# Designing a minibinder against lipid A deacylase PagL

The target is lipid A deacylase PagL from Piscirickettsiaceae.

Target sequence: MFIFKRFRPSFLFICTLFMLSTSNSRAADTSNDMMMNLTILGAIGSLGYACYEGKGPCSLDPLNTDRLTLSLDVGADNSTHNERIALGADWHEALFENKHFEINGRWEVNINRWHSSKKHPVNKSGYIVGLTPVFNYTWKTGSVKPFLELGGGPQYLSDVTIENEFKSTQFQFGSILGLGIQTNRFEIGYRYLHISNANIELPNPGTDFHNLHLGLKF

Starting binder sequence: SAEEELARFLREKLQATEDEIDEVLKYLRDYDDDDEEELEEILQMFFLEAAYNGRKRKRENGEDDDDDEEELRREFIRLARNMVRNQ

Predicted starting complex, target first:
């Protein structure tokens, strides 16, 4: 706690990610690798903190929720377009909170449909279903609050091939990096979604969706 | 024929099943050839899937996996392009 209070790695980490998110598209491959690495490390670190505190997904009652979220993410990975719907269940207590900042989160159950805009794709459409713990880093600046999201969890593909990319296995891991603003009723922002088999099998090409994120809170 | 040569390569060198071979041949029979870059991408995907399935079968049968994958890739692409060109 003392080290966490004195050092604010999430603020520096968020500033770094924000600067990277303004990069132009010509550096996309390098930016995607960096975004992938930061997202995976951030999700693992967030989970580690939650389990050290015994909260959120690592609590004694991890399914306890008093708030639901319905969200829509839409976007693409080049010619592969996606629409993701998720039902979220907020963890009942914050992992960390003071008057300026909080770390909380939610479970998300998702269906993510993808479809190709290519003329001759090997596989034209499919879907991805999954379960993702999503950590939310919120700054309490007013009624409109900026946030950062980091998450990662199991995903299942309807088919081992997404468009022209053979992913080896239907079982995959998905990670989320999100930035946005929220109120008590809704959130809007950007989400980066990375899907790969984590080198369980080769080849392991990644799918990197860049999405507009909209959420409604109940 | 070019189609028969590709089928034999898939069967013998990549351990493909008849269903897997038929899938590749069906796709290539219907392919128009006006985009060389897209065809290369598709052929690379088919090779990676066939090589993966072949390696998996060799492991299940206790066979060695000492093939030169880059050489196999080049030969697959050559044979597949020949089939598409000769239709």
């Amino acid at each position: 706690m003392f080290i966490f209070k004195r050092f604010r790695p999430s603020f520096l980490f968020i500033c770094t990610l924000f600067m990277l998110s303004t990069s132009n598209s010509r550096a996309a491959d390098t930016s995607n690798d960096m975004m992938m690495n930061l997202t995976i490390l951030g999700a693992i670190g967030s989970l580690g903190y939650a389990c050290y505190e015994g909260k959120g997904p690592c609590s004694l009652d991890p399914l306890n929720t008093d708030r639901l979220t319905l969200s829509l993410d839409v976007g693409a990975d080049n010619s592969t377009h996606n629409e993701r719907i998720a039902l979220g269940a907020d963890w009942h207590e914050a992992l960390f909170e003071n008057k300026h900042f909080e770390i909380n989160g939610r479970w998300e159950v998702n269906i993510n449909r993808w479809h190709s805009s290519k003329k001759h794709p090997v596989n034209k459409s499919g879907y991805i279903v999954g379960l993702t713990p999503v950590f939310n880093y919120t700054w309490k600046t007013g009624s409109v609050k900026p946030f950062l999201e980091l998450g990662g969890g199991p995903q299942y593909l309807s088919d081992v091939t997404i468009e022209n990319e053979f992913k080896s296995t239907q079982f995959q891991f998905g990670s989320i990096l999100g930035l946005g603003i929220q109120t008590n009723r809704f959130e809007i922002g950007y989400r980066y979604l990375h899907i790969s088999n984590a080198n369980i099998e080769l080849p392991n090409p990644g799918t990197d969706f860049h999405n507009l994120h909209l959420g409604l809170k109940f | 024929s070019a189609e028969e040569e590709l089928a034999r390569f898939l069967r013998e060198k990549l351990q493909a099943t008849e269903d897997e071979i038929d899938e590749v041949l069906k796709y290539l029979r219907d392919y128009d050839d006006d985009d060389e870059e897209e065809l290369e991408e598709i052929l690379q995907m088919f090779f990676l899937e066939a090589a993966y399935n072949g390696r998996k079968r060799k492991r299940e049968n206790g066979e060695d996996d000492d093939d030169d994958e880059e050489e196999l890739r080049r030969e697959f692409i050559r044979l597949a392009r020949n089939m598409v060109r000769n239709q």

Every structure and every effect on binding described here comes from computation, not from experiment.

## The contacts around the target's Val122 and Phe166

The first variant combines Y27H, L48D and E49M. The binder's Tyr27 hydrogen-bonds to the target's His120 backbone and touches its Val122, while Leu48 and Glu49 rest on the target's Pro203 and Phe166, respectively. Should this variant bind worse than the starting design?

Prediction: No, it should bind better, and it becomes the current lead. His27 keeps the Val122 contact without the hydrogen bond, Asp48 reaches both Phe166 and Pro203, and Met49 lies against Phe166. The binder's Glu38 also meets the target's Lys118. Methionine plausibly suits an aromatic ring better than glutamate does, but the three replacements share the credit.

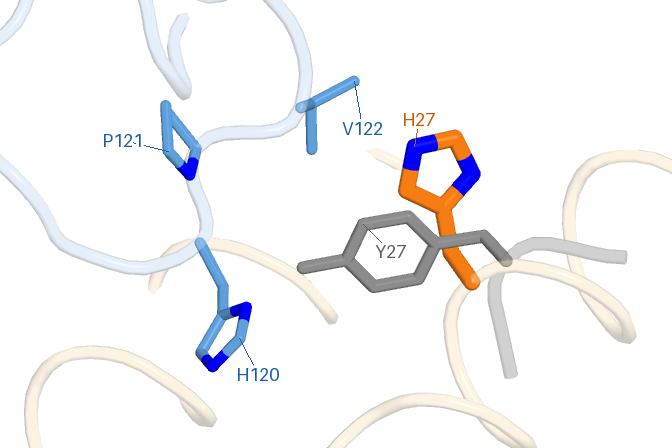
Y27H beside His120, Pro121 and Val122, with the old side chain gray, the new one orange and the target's residues blue. These views use one predicted model apiece and draw its polar contacts as dashes; the discussion ignores those that don't recur across predictions.

The binder's Met49 now leans on the target's Phe166. What is the likely effect of M49V?

Prediction: Likely a large loss in binding. Val49 still touches Phe166, but the binder's Tyr52 loses the target's Ser168. A short, branched side chain may fit the ring less well, and valine is also less suited to helices.

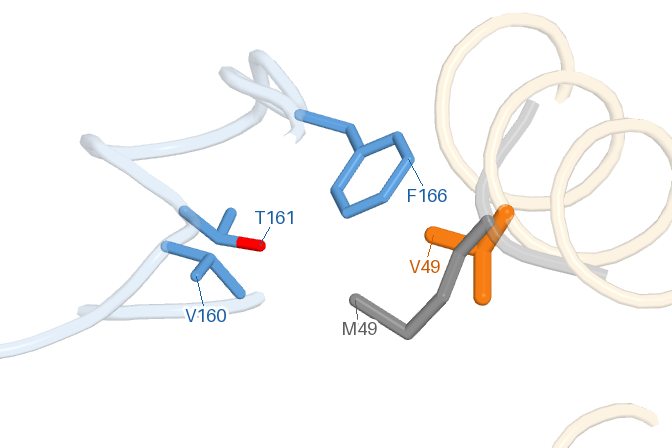
M49V near the target's Val160, Thr161 and Phe166.

M49Q and Y52H alter that same methionine and the binder's Tyr52, which covers the target's Phe166, Ser168 and Glu201. Does this variant bind less or more avidly than the current lead?

Prediction: Less avidly. Both new residues touch Phe166, His52 hydrogen-bonds to Glu201, and the binder's Glu38 bonds to the target's His120 backbone. The Ser168 contact disappears, so the added bonds may not repay the lost packing.

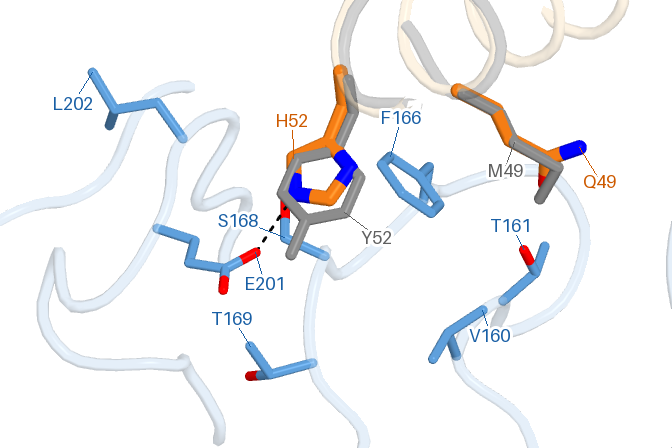
M49Q and Y52H near the target's Phe166, Ser168 and Glu201.

The binder's Asp48 sits against the target's Phe166 and Pro203. Is binding lower or higher after D48W?

Prediction: Much lower. Trp48 retains only Pro203, suggesting that a bulky, largely nonpolar ring fits this spot poorly.

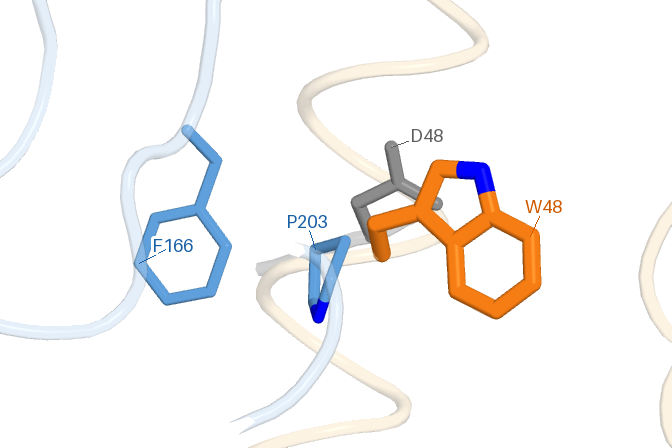
D48W beside the target's Phe166 and Pro203.

The binder's Phe46 rests on the target's Val122. Does binding survive F46W intact?

Prediction: Yes, and it improves, making this variant the current lead. Trp46 stays on Val122, and the binder's His27 gains a hydrogen bond to the target's Pro121 backbone. The larger ring may seat this target loop more snugly.

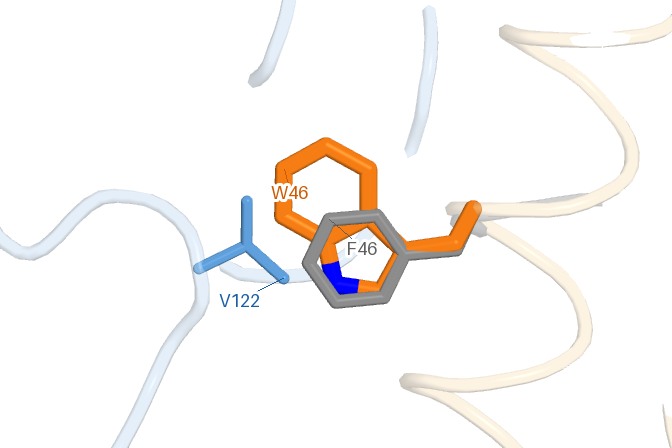
F46W beside the target's Val122.

W46V, Y52G and R55F come together. Trp46 touches the target's Val122, Tyr52 spans its Phe166, Ser168 and Glu201, and Arg55 hydrogen-bonds to its Leu202 backbone. Is binding preserved?

Prediction: No, it is greatly reduced, and no reliable bound arrangement emerges. Removing two contacting rings and a hydrogen-bond donor probably costs too much, though their shares cannot be separated.

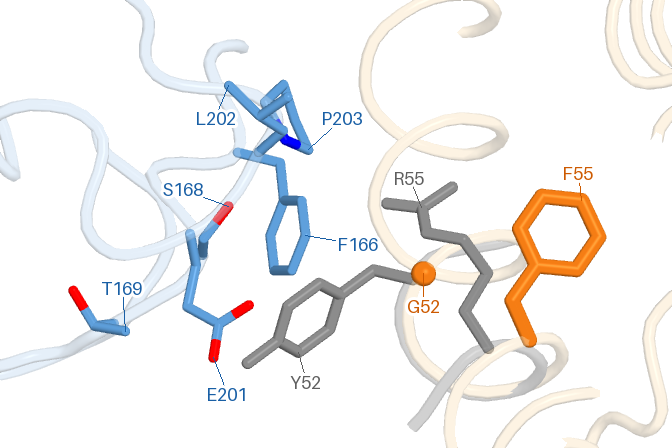
Y52G and R55F laid onto the earlier design's pose, near the target's Phe166, Ser168, Glu201 and Leu202.

## The contacts around the target's Lys118, His120 and Pro203

E38F changes the binder's Glu38, which lies against the target's Lys118, and Y52L replaces the ring over the target's Phe166, Ser168 and Glu201. Should the pair bind worse than the current lead?

Prediction: Yes, far worse. The binder's placement becomes uncertain, so new contacts cannot be read. Losing either an acid near lysine or the broad tyrosine surface could contribute.

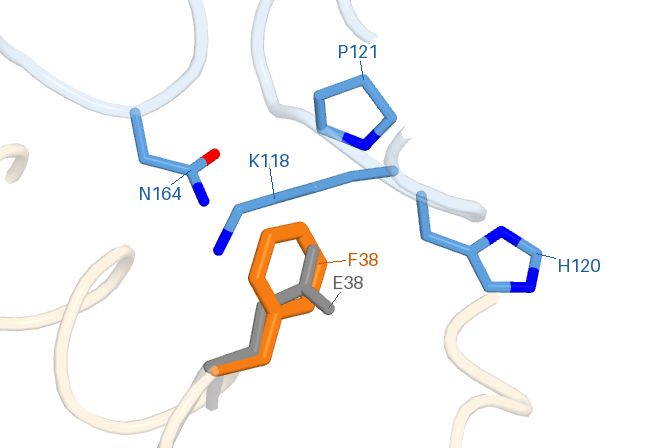
E38F overlaid on the earlier design's pose, near the target's Lys118, His120 and Asn164.

In the current lead, His27 bonds to the backbone of the target's His120 and Pro121 and touches its Val122. Glu38 meets the target's Lys118, and Arg59 forms a salt bridge with its Glu201. What is the likely effect of H27V, E38W and R59H?

Prediction: Likely a large loss in binding, with no dependable model of the complex. Valine's side chain cannot hydrogen-bond and histidine is mostly uncharged, so polar links may fail at both ends of the interface.

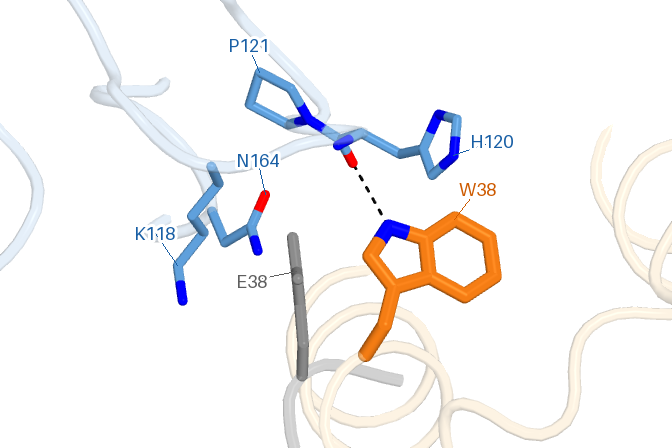
E38W near the target's Lys118, His120, Pro121 and Asn164.

H27F and E38L put nonpolar side chains where the binder meets the target's His120 and Pro121 backbone and its Lys118. Does this variant bind less or more avidly?

Prediction: Much less avidly. It finds no convincing position on the target, perhaps because this loop prefers polar partners.

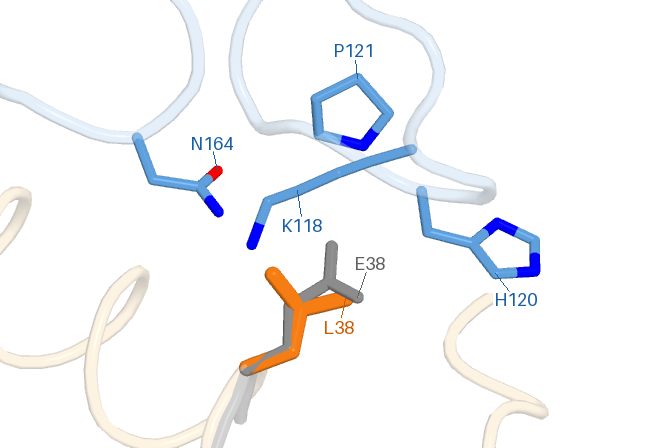
E38L superimposed on the earlier design's pose, near the target's Lys118, His120 and Asn164.

The binder's Asp48 touches the target's Pro203 in the current lead, and D48L restores the starting residue. Is binding lower or higher afterward?

Prediction: Much lower. Leu48 only grazes the target's Phe166, and the binder's Tyr52, Arg55 and Arg59 lose their respective links to the target's Ser168, Leu202 and Glu201. Together with the tryptophan result, this suggests that a small polar residue here helps the helix settle.

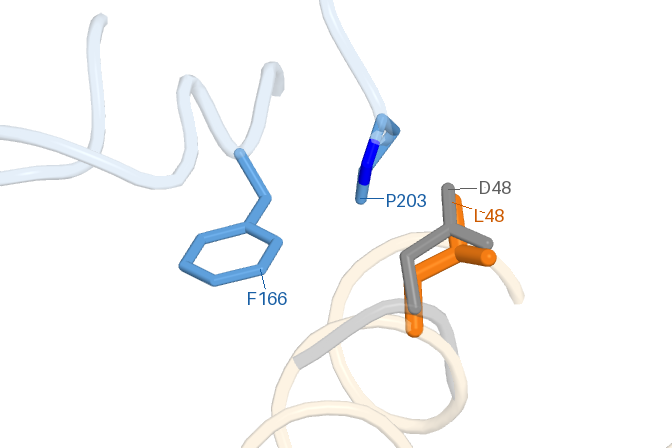
D48L beside the target's Phe166 and Pro203.

H27F and E38L return, now with M49K. The old residues contact the target's His120 through Val122, its Lys118 and its Phe166, respectively. Does binding survive intact?

Prediction: No, it weakens. Phe27 touches Pro121 and Val122 without hydrogen bonds, Leu38 makes only glancing contacts, and Lys49 lies on Phe166. The binder's Glu41 packs against the target's Asn164 but nears its like-charged Glu163. The loss is smaller than without M49K, which the contacts do not readily explain.

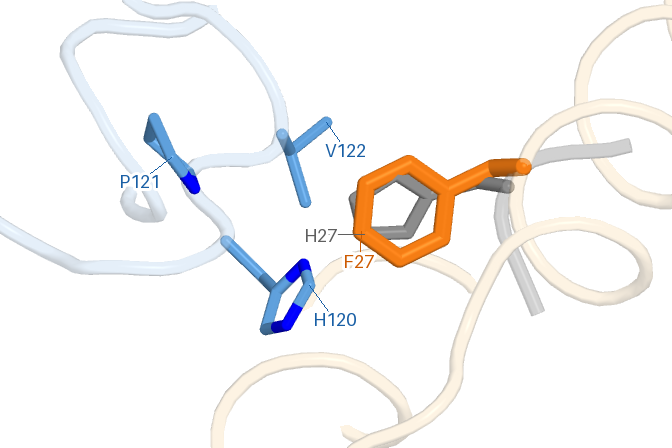
H27F beside the target's His120, Pro121 and Val122.

E38Y and W46I replace the binder residues resting on the target's Lys118 and Val122. Is binding preserved?

Prediction: No, it falls sharply, leaving no trustworthy bound structure. Isoleucine may cover Val122 less well than tryptophan, or a ring may be unwelcome at binder position 38.

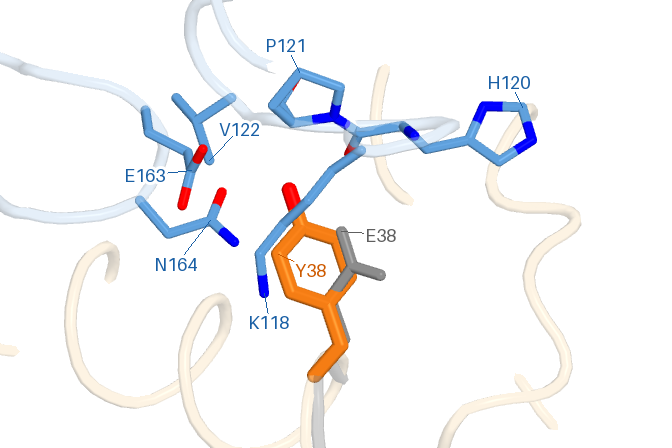
E38Y laid onto the earlier design's pose, near the target's Lys118, His120 and Val122.

D32A removes a binder loop side chain that hydrogen-bonds to the target's His120, while E38Q neutralizes the acid beside the target's Lys118. Should this variant bind worse than the current lead?

Prediction: Yes, worse. Gln38 keeps Lys118 and bonds to the His120 backbone, but Ala32 makes no lasting contact. The binder shifts, its His27 loses both backbone bonds, and its Tyr31 leaves the target's His120. Asp32 may help hold these neighbors in place.

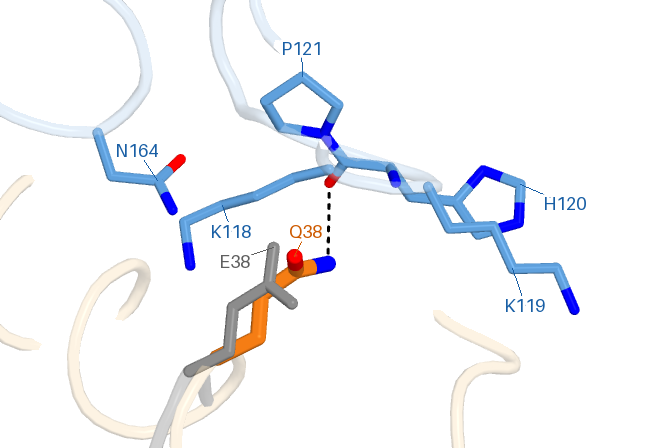
E38Q near the target's Lys118, Lys119 and His120.

## The contacts around the target's Asn164

The binder's Glu41 forms a salt bridge with the target's Lys118 and a hydrogen bond with its Asn164, while Ile42 touches the target's Val122. What is the likely effect of E41K with I42L?

Prediction: Likely a large loss in binding. Lys41 finds no stable partner, and Leu42 merely brushes Val122 and Asn164. The binder's Glu38 takes over the salt bridge, but its His27 bonds and Tyr31 contact vanish. Reversing the charge beside Lys118 is a plausible cause, though it is not tested alone.

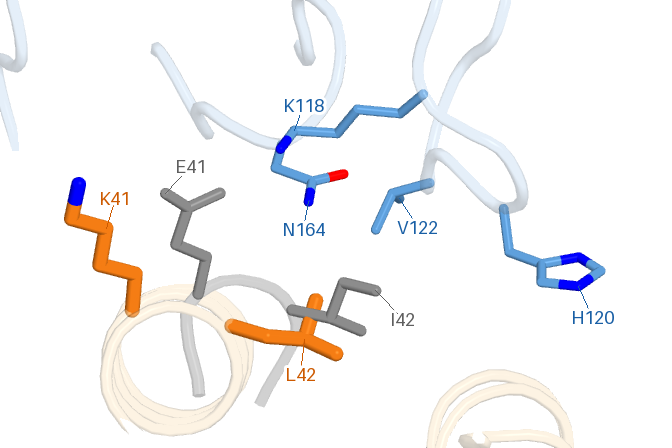
E41K and I42L near the target's Lys118, His120, Val122 and Asn164.

The binder's Met45 touches the target's Val122, Thr161, Asn164, Glu165 and Phe166, whereas the binder's Asn61 has no consistent contact. With M45A and N61R, does it bind less or more avidly?

Prediction: More avidly, and this variant becomes the current lead. Ala45 touches only Asn164, which the binder's Glu41 now packs against too. Arg61 has no settled partner, and the binder's Arg59 loses its salt bridge to the target's Glu201. These contacts do not explain the gain, although a smaller residue might ease crowding.

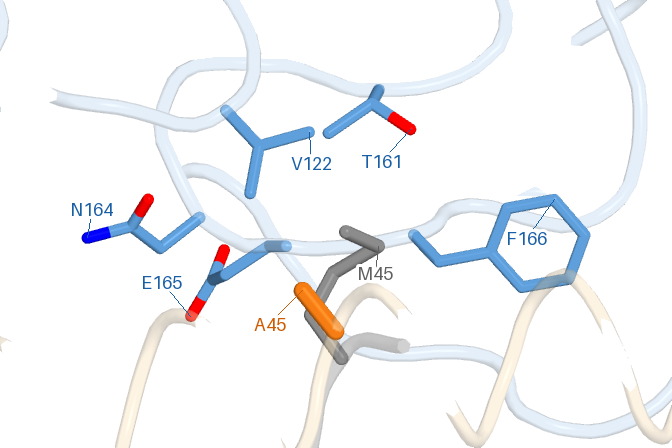
M45A near the target's Val122, Thr161, Asn164, Glu165 and Phe166.

The binder's Glu38 still lies against the target's Lys118. Is binding lower or higher after E38Q alone?

Prediction: Neither; it is essentially the same, and the current lead keeps Glu38. Gln38 preserves the contact, so the charge seems dispensable here. This points to D32A as the source of the earlier pair's loss, although the surrounding design has since changed.

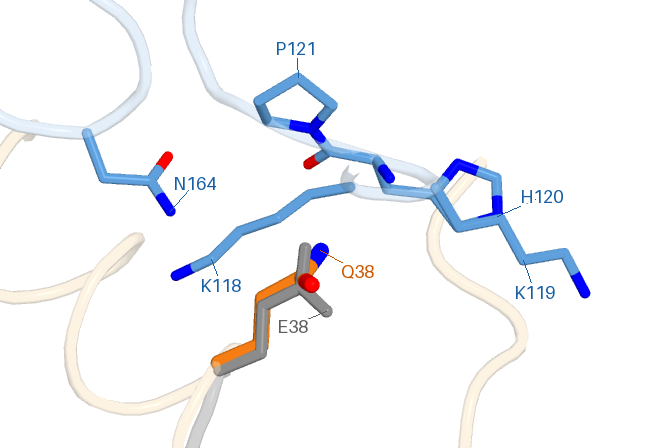
E38Q beside the target's Lys118, His120 and Asn164.

## The whole interface

The best design carries Y27H, M45A, F46W, L48D, E49M and N61R. It is predicted to bind far better than the starting design, with a confidently modelled interface.

Final binder sequence: SAEEELARFLREKLQATEDEIDEVLKHLRDYDDDDEEELEEILQAWFDMAAYNGRKRKRERGEDDDDDEEELRREFIRLARNMVRNQ

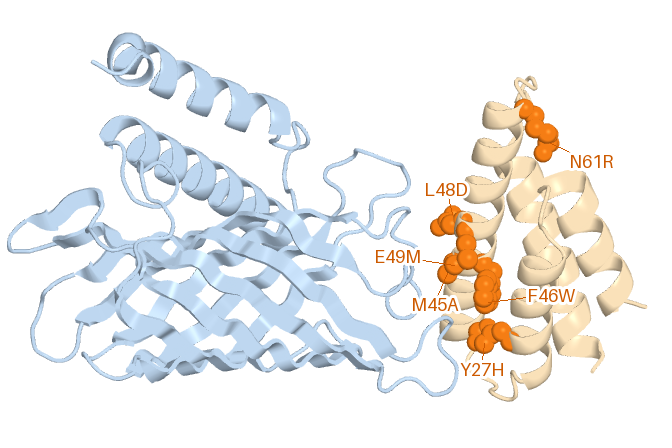
The final complex, with the target pale blue, the binder pale orange and side chains that differ from the start as orange spheres.

Along the target's loop from Lys118 to Val122, the predictions favor a binder with polar partners: His27 for the backbone, Asp32 for the target's Lys119 and His120, and Glu41 for its Lys118 and nearby Asn164. Binder position 38 accepts glutamate or glutamine. The target's Val122 takes nonpolar cover from Ile42 and Trp46, and alanine suffices at binder position 45, at least alongside Arg61.

Around the target's Phe166 and its Glu201 to Pro203 stretch, they favor a small polar Asp48, a long unbranched Met49, an aromatic Tyr52 and a hydrogen-bonding Arg55 on the binder.

The clearest things to avoid are leucine or tryptophan at binder position 48 and valine at 49. On the weaker evidence of combined replacements, the predictions also disfavor nonpolar or bulky aromatic residues at 27 and 38, removing Asp32, reversing the charge at 41, and giving up the rings at 46 and 52.